The starting design is an 88-residue minibinder that rests its first and third helices against a largely helical surface of its target, a winged helix-turn-helix transcriptional regulator. All structures and binding effects described here come from computation, not from experiment.

Target sequence: MVSDDVRELIGRKRTIEILELLVASDRLNYTEIENEIASSSDTITDALDLLCEHELVERVEEGPKNVKYNATETGQDFHRAIEAIEDMLSE

Starting binder: SSRAKALKILDILYKIRDLILTKYASEEDPEVKEFNRKLEKFKKIIEEVIKKDPGIKEFPEEILEELADIAIEMLNLFIKIKKKKKNQ

In silico complex, binder last:
């Protein structure tokens, strides 16, 4: 069960791509994320929901209709580990 | 080299263990015990490969896949441990 969750995260290319974006950036709203990720609105929303479910990303309300996304400390550590694993496997 | 990359991952995993024990859980936590057991397995696999060929730079692909699987399982444990702490 637990290993299924991480494999689902890794298997969704947009999920890791969005996490990487948020690790490299300050807080971004949905539109800012959409501008950087060439994917459908449903795909981006699903990825953000999954990242938030696993507490790799958090939603931050900065006012009415002003929700931003931020990589958590766990998300940053997770991304660093995933990046190193992918690097090891790529060659 | 994949040897160097595997050792880098081991270092990251030890740092994650230290973070867990500092901020999120104790050694008595079942998920921490499992994390530590997998960490030792990860380390032992690397040690055995190097023992058989001390100059090895590129690990066999089967070994890299096993190391990756273990590391991924450990990341799952890390997320689970953090979630438990937040809910307390």
């Amino acid at each position: 069960m637990v290993s299924d969750d991480v494999r689902e995260l890794i298997g969704r290319k947009r999920t890791i791509e969005i996490l990487e974006l948020l690790v490299a950036s300050d807080r971004l709203n949905y539109t800012e994320i959409e501008n950087e990720i060439a994917s459908s609105s449903d795909t981006i929303t699903d990825a953000l929901d999954l990242l938030c479910e696993h507490e790799l990303v958090e939603r931050v309300e900065e006012g009415p209709k002003n929700v931003k996304y931020n990589a958590t400390e766990t998300g940053q550590d997770f991304h660093r580990a995933i990046e190193a694993i992918e690097d090891m496997l790529s060659e | 080299s994949s040897r160097a990359k595997a050792l880098k991952i081991l270092d990251i995993l030890y740092k994650i263990r230290d973070l867990i024990l500092t901020k999120y859980a104790s050694e008595e936590d079942p998920e921490v015990k499992e994390f530590n057991r997998k960490l030792e397995k990860f380390k032992k696999i690397i040690e055995e490969v190097i023992k058989k060929d001390p100059g090895i730079k590129e690990f066999p692909e089967e070994i890299l896949e096993e190391l990756a699987d273990i590391a991924i399982e450990m990341l799952n444990l890390f997320i689970k441990i953090k979630k438990k702490k937040k809910n307390q």

On the binder's first helix, Ile9 and Ile12 cover the target between Ala81 and Met88, flanked by salt bridges from Lys5 to target Asp87 and from Lys23 to target Glu73. On the third helix, Leu75 lies against target Phe78, Ala81 and Ile82, Ile79 meets target Leu56 and Phe78, and Asn76 hydrogen-bonds to the backbone of target Val6. Each mutant is made from, and compared with, the best design so far, called the parent.

## Lys86Arg

Changing binder Lys86 to arginine leaves the ranking about level, so the parent stays. Both side chains touch target Glu55, and arginine adds a salt bridge to it. Elsewhere, binder Tyr24 gains a hydrogen bond to target Thr74. Extra polar contacts need not bring an advantage, perhaps because they replace favorable interactions with water.

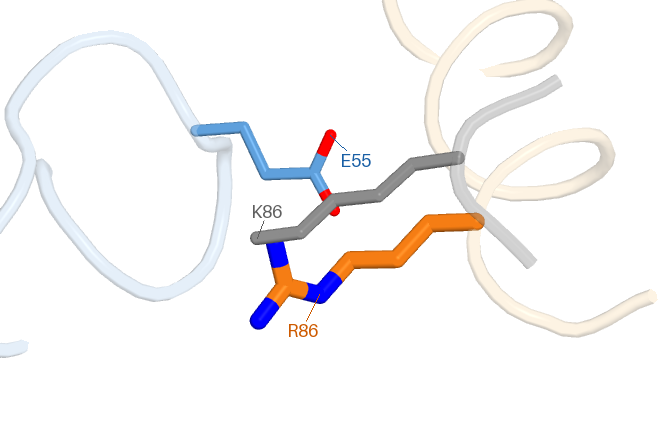
Lys86Arg beside target Glu55, with the old side chain in gray, the new one in orange and the target residue in blue. Dashes in these pictures mark polar contacts in a single prediction; some don't hold up in repeat predictions, and the text doesn't count them.

## Leu75Val

The Leu75Val mutant scores far below the parent and is dropped. It cannot be placed reliably on the target, so its contacts are unknown. Valine is shorter and less suited to a helix, and probably cannot fill the space that leucine occupies against target Phe78, Ala81 and Ile82.

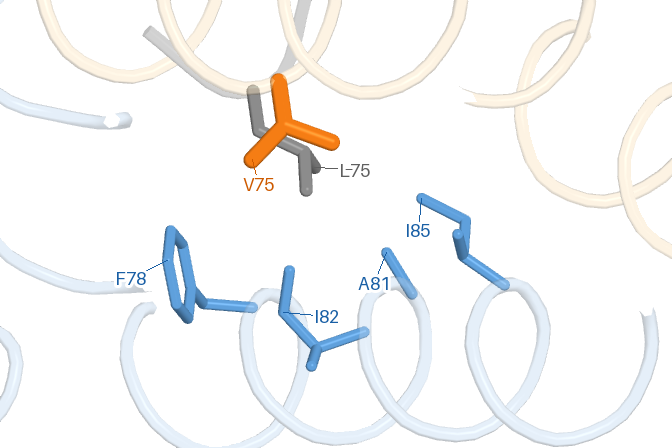
Leu75Val with target Phe78, Ala81, Ile82 and Ile85.

## Asn76Ser

With Asn76Ser, predicted binding is essentially unchanged, and asparagine stays. Serine gives up the packing and backbone hydrogen bond at target Val6 but bonds to target Ser3. One small polar side chain can apparently stand in for another here.

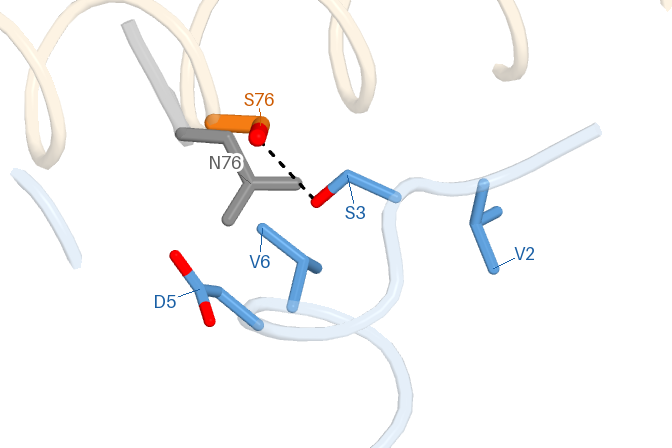
Asn76Ser with target Val2, Ser3, Asp5 and Val6.

## Asn76Tyr

Asn76Tyr ranks worse and is not kept. No trustworthy model of the complex emerges, but a plausible reading is that the large ring cannot reproduce asparagine's close approach to the backbone of target Val6.

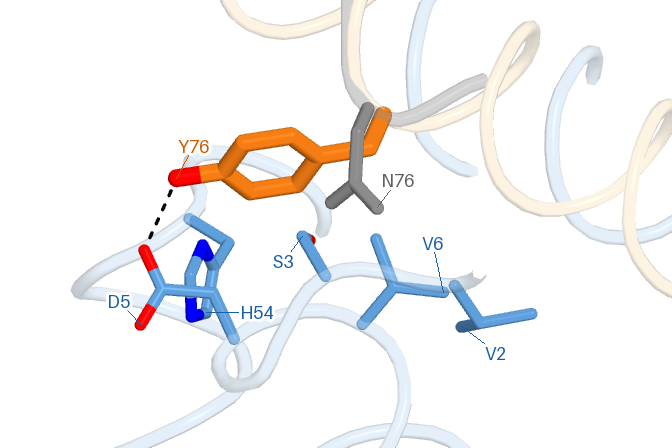
Asn76Tyr with target Val2, Ser3, Asp5, Val6 and His54.

## Lys82Arg

Lys82Arg scores on a par with the parent, which is retained. Arginine preserves lysine's packing and hydrogen bond with target Thr74 and adds a salt bridge to target Glu55. As at binder position 86, pairing with this glutamate brings no clear benefit.

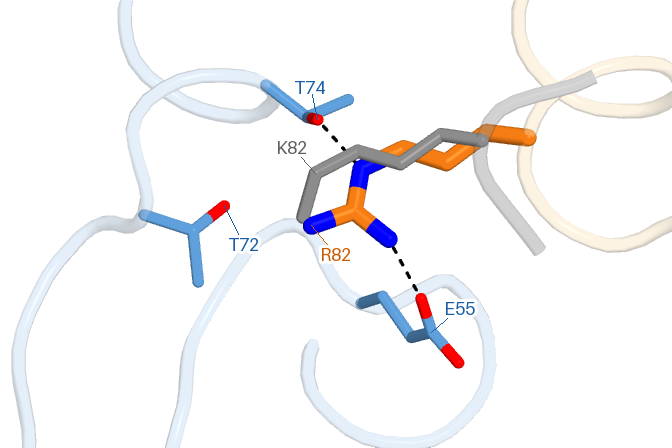
Lys82Arg with target Glu55, Thr72 and Thr74.

## Ala71Leu and Ile72Leu

Together, Ala71Leu and Ile72Leu are predicted to impair binding severely, and neither is carried forward. In the parent, Ala71 touches target Ile85, while Ile72 meets target Val6 and Ile10. The mutant has no dependable placement. Leucine may crowd the space that alanine fits, or the altered branching at 72 may spoil the packing; this pair cannot separate the two.

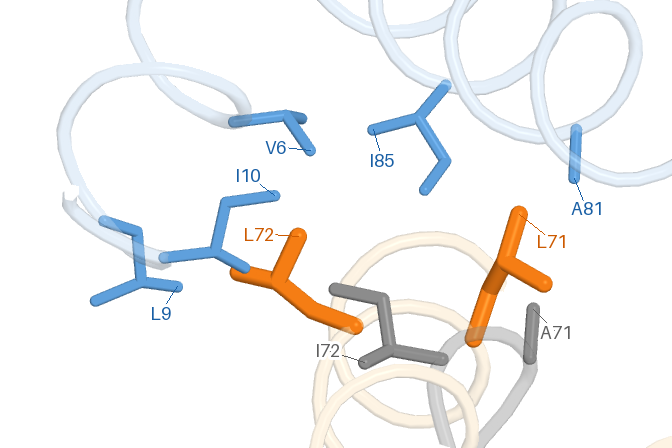
Ala71Leu and Ile72Leu with target Val6, Leu9, Ile10, Ala81 and Ile85.

## Ile72Tyr and Asn76Leu

The mutant combining Ile72Tyr and Asn76Leu scores below the parent and is set aside. Both original residues contact target Val6, and where their replacements sit is uncertain. Tyrosine adds bulk, and leucine's side chain cannot form asparagine's hydrogen bond, so either could be responsible.

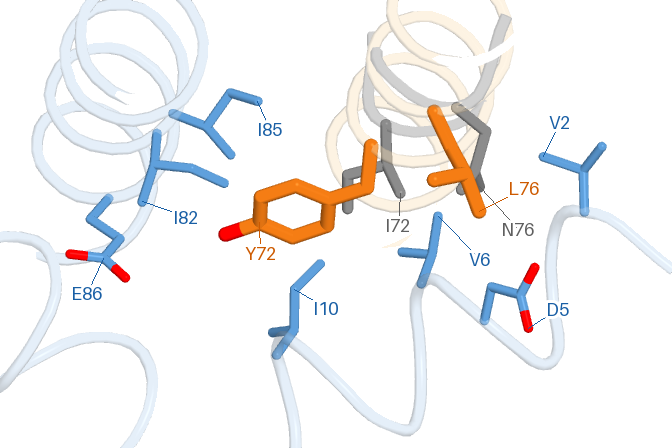
Ile72Tyr and Asn76Leu with nearby target residues, including Val6, Ile10, Ile82 and Ile85.

## Ile79Leu

Ile79Leu ranks far better, and this mutant becomes the parent. Leucine stays against target Phe78 but loses isoleucine's contact with target Leu56. Elsewhere, binder Tyr24 gains a hydrogen bond to target Thr74, and binder Ile72 meets target Arg7.

These contacts do not readily explain so large a gain, especially as the Tyr24 bond also appears with Lys86Arg. Leucine branches farther from the backbone, which may suit both the helix and the fit against the target's aromatic ring.

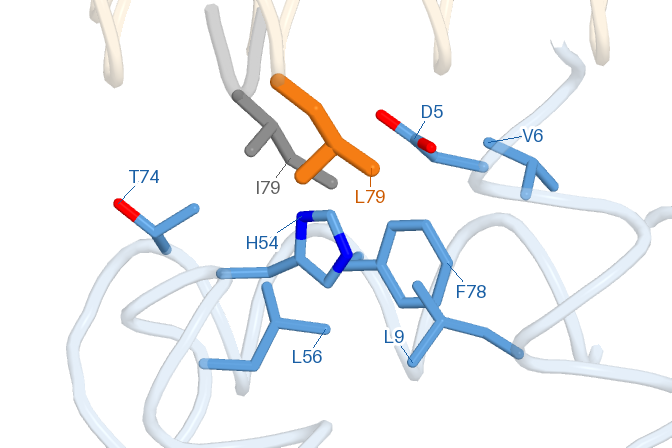
Ile79Leu with nearby target residues, including Leu9, His54, Leu56 and Phe78.

## Asn76His

Asn76His falls far below the new parent and is discarded. In this parent, Asn76 hydrogen-bonds to target Asp4 and to the backbone of target Asp5 and Val6. Histidine touches target Ser3 and Val6 without those bonds, and the salt bridge from binder Asp69 to target Arg7 also disappears. The ring is polar, but seems to have an unsuitable size or geometry.

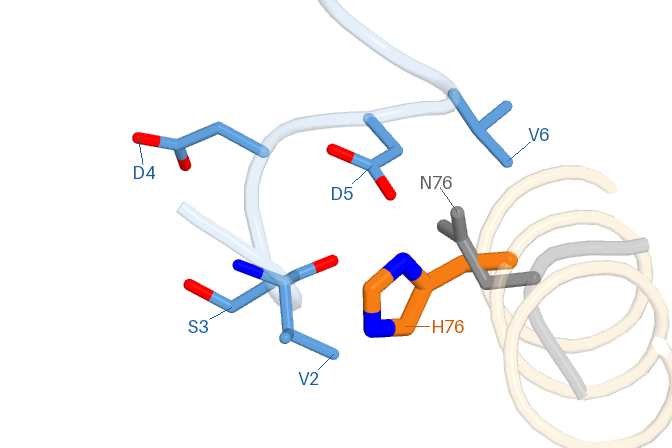
Asn76His with target Val2, Ser3, Asp4, Asp5 and Val6.

## Ile9Leu and Lys15Asp

Pairing Ile9Leu with Lys15Asp is predicted to improve binding, and both changes enter the parent. Leu9 covers target Ala84, Ile85 and Met88, just as isoleucine does. Lys15 has no lasting partner on the target, whereas Asp15 forms a salt bridge with target Arg80. Binder Ile16 and Leu67 also gain contacts, with target Asp77 and Met88 respectively. The charge reversal is an attractive explanation, but neither change is tested alone.

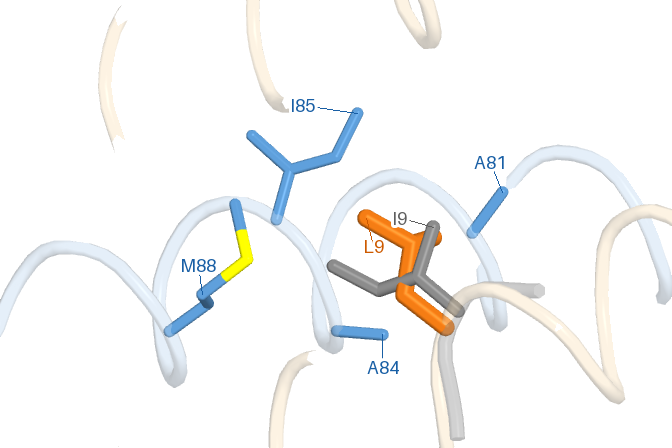
Ile9Leu with target Ala81, Ala84, Ile85 and Met88.

## Leu19Arg

The Leu19Arg mutant scores above the parent and replaces it. Leucine offers only a nonpolar surface to target Glu73. Arginine keeps that contact and forms salt bridges with target Glu73 and Asp77. It also comes near the positive charge of target Arg80, but attraction to the acidic pair presumably outweighs the repulsion.

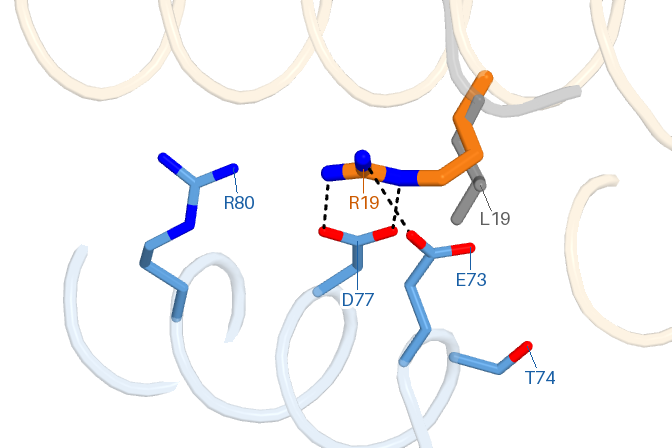
Leu19Arg with target Glu73, Thr74, Asp77 and Arg80.

## Asn76Tyr on the current parent

In this background Asn76Tyr ranks far worse, so asparagine remains. Tyrosine spreads across target Val2, Val6, Arg7 and Ile10, but the backbone hydrogen bonds to target Asp5 and Val6 vanish, and binder Ile72 loses touch with that valine. Broader contact appears to be poor compensation for a compact polar fit.

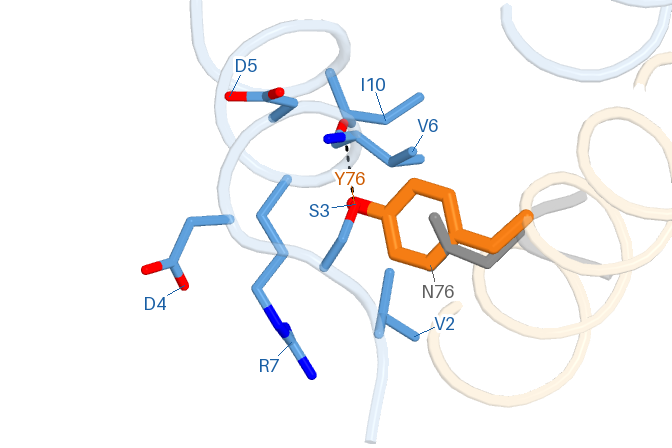
Asn76Tyr with target residues Val2 through Arg7, and Ile10.

## Ile16Asn and Arg19His

Ile16Asn with Arg19His is predicted to impair binding, and the parent stands. Ile16 rests on target Asp77, while Asn16 only grazes that area. His19 hydrogen-bonds to target Asp77 but lacks arginine's salt bridges, as expected of a shorter, mostly neutral side chain. Lost packing, lost charge or both could account for the decline.

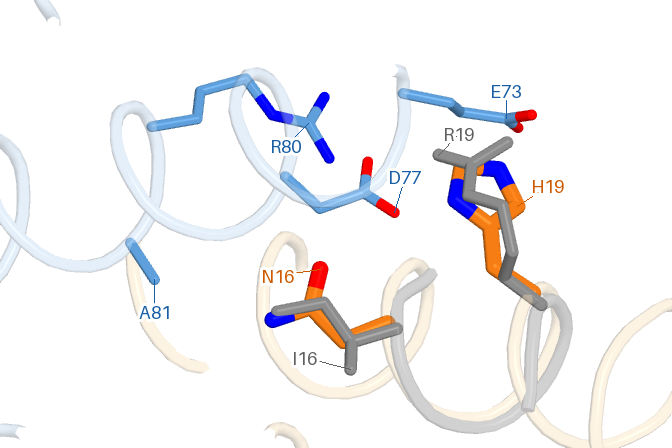
Ile16Asn and Arg19His with target Glu73, Asp77, Arg80 and Ala81.

## Leu79Thr

Leu79Thr scores far below the parent and is rejected. Threonine still touches target Phe78, so the identity of its partner does not explain the drop. It is smaller and more polar than leucine and, like the original isoleucine, branches next to the backbone. Together, the variants suggest that shape matters here as well as hydrophobicity.

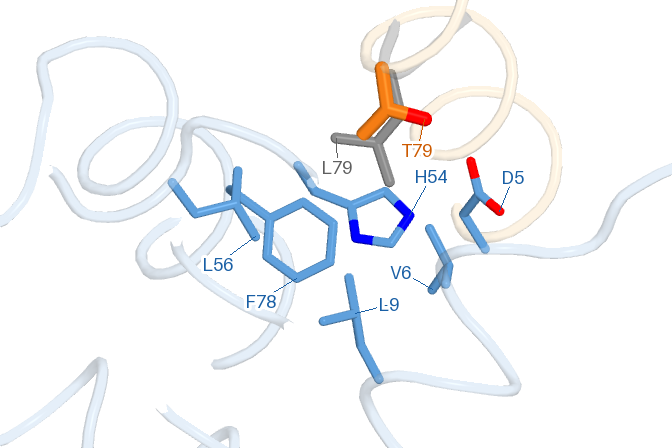
Leu79Thr with target Asp5, Val6, Leu9, His54, Leu56 and Phe78.

## Ala68Phe

Ala68Phe makes no appreciable difference to the ranking and is not adopted. Alanine touches target Leu89, and phenylalanine reaches target Ile85 as well. There seems to be room for a ring here, but little need for one.

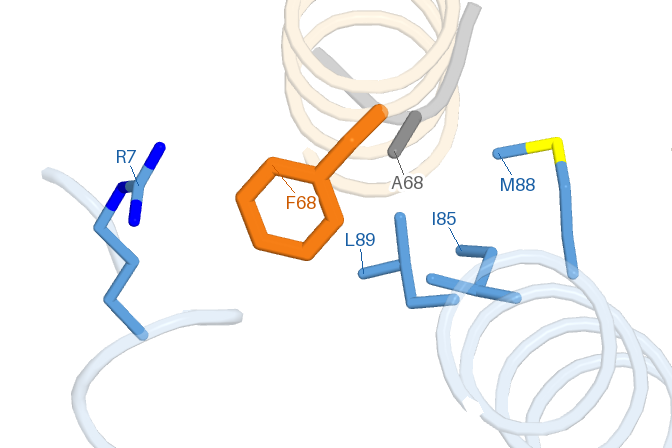
Ala68Phe with target Arg7, Ile85, Met88 and Leu89.

## Glu65Tyr

The Glu65Tyr mutant roughly ties with the parent, which stays. Glutamate only brushes target Leu89, whereas tyrosine lies against it. Again, extra coverage near this end of the target helix appears to count for little.

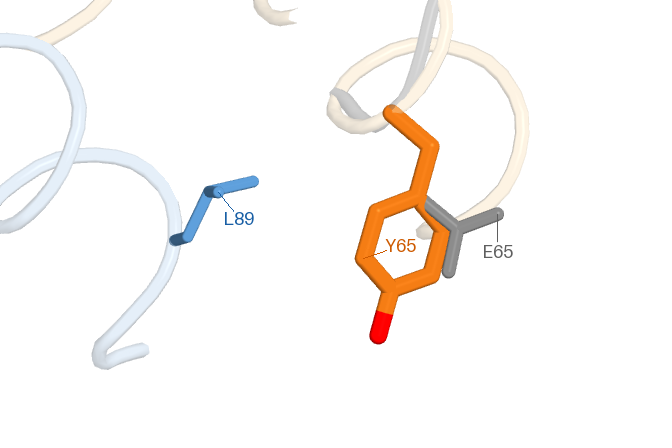
Glu65Tyr beside target Leu89.

## Lys23Tyr and Glu65Lys

Combining Lys23Tyr and Glu65Lys leaves predicted binding about the same, and neither change is kept. Tyr23 gives up the salt bridge to target Glu73 without finding a steady partner, and Lys65, like glutamate, hardly reaches target Leu89. The bridge may be dispensable because binder Arg19 also pairs with target Glu73, although the changes could be offsetting each other.

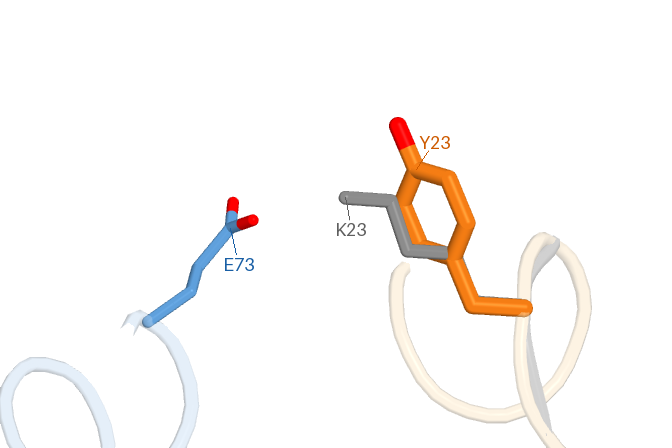
Lys23Tyr beside target Glu73.

## The final design and what the target wants

The best design carries Ile9Leu, Lys15Asp, Leu19Arg and Ile79Leu, and ranks far better than the start, with a confidently predicted interface.

Final binder: SSRAKALKLLDILYDIRDRILTKYASEEDPEVKEFNRKLEKFKKIIEEVIKKDPGIKEFPEEILEELADIAIEMLNLFLKIKKKKKNQ

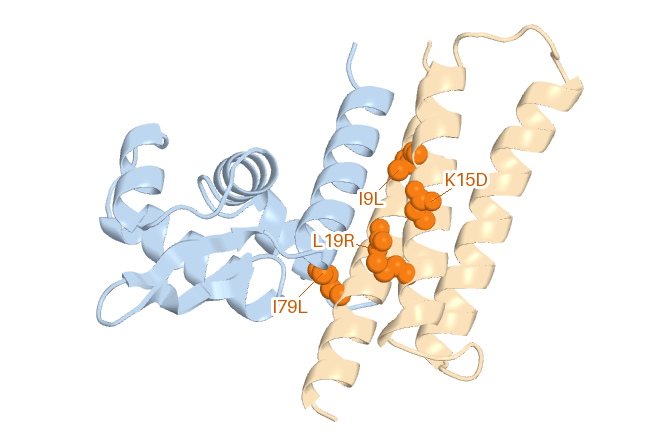
The whole final complex, with the target in pale blue, the binder in pale orange and side chains that differ from the start as orange spheres.

The predictions favor a hydrophobic center built on leucines at binder positions 75 and 79, both against target Phe78, with Leu9 covering target Ala84, Ile85 and Met88 nearby. Position 76 does best with a small hydrogen-bonding residue, asparagine or serine, facing the start of the target chain. Along the first helix they favor complementary charges: Arg19 for target Glu73 and Asp77 and, less certainly, Asp15 for target Arg80.

They argue against valine at binder position 75, threonine or isoleucine at 79 and rings at 76, and against the paired replacements tried at 71 and 72, 72 and 76, and 16 and 19. Extra salt bridges to target Glu55 and aromatic groups near target Leu89 are tolerated, but bring no predicted gain in binding.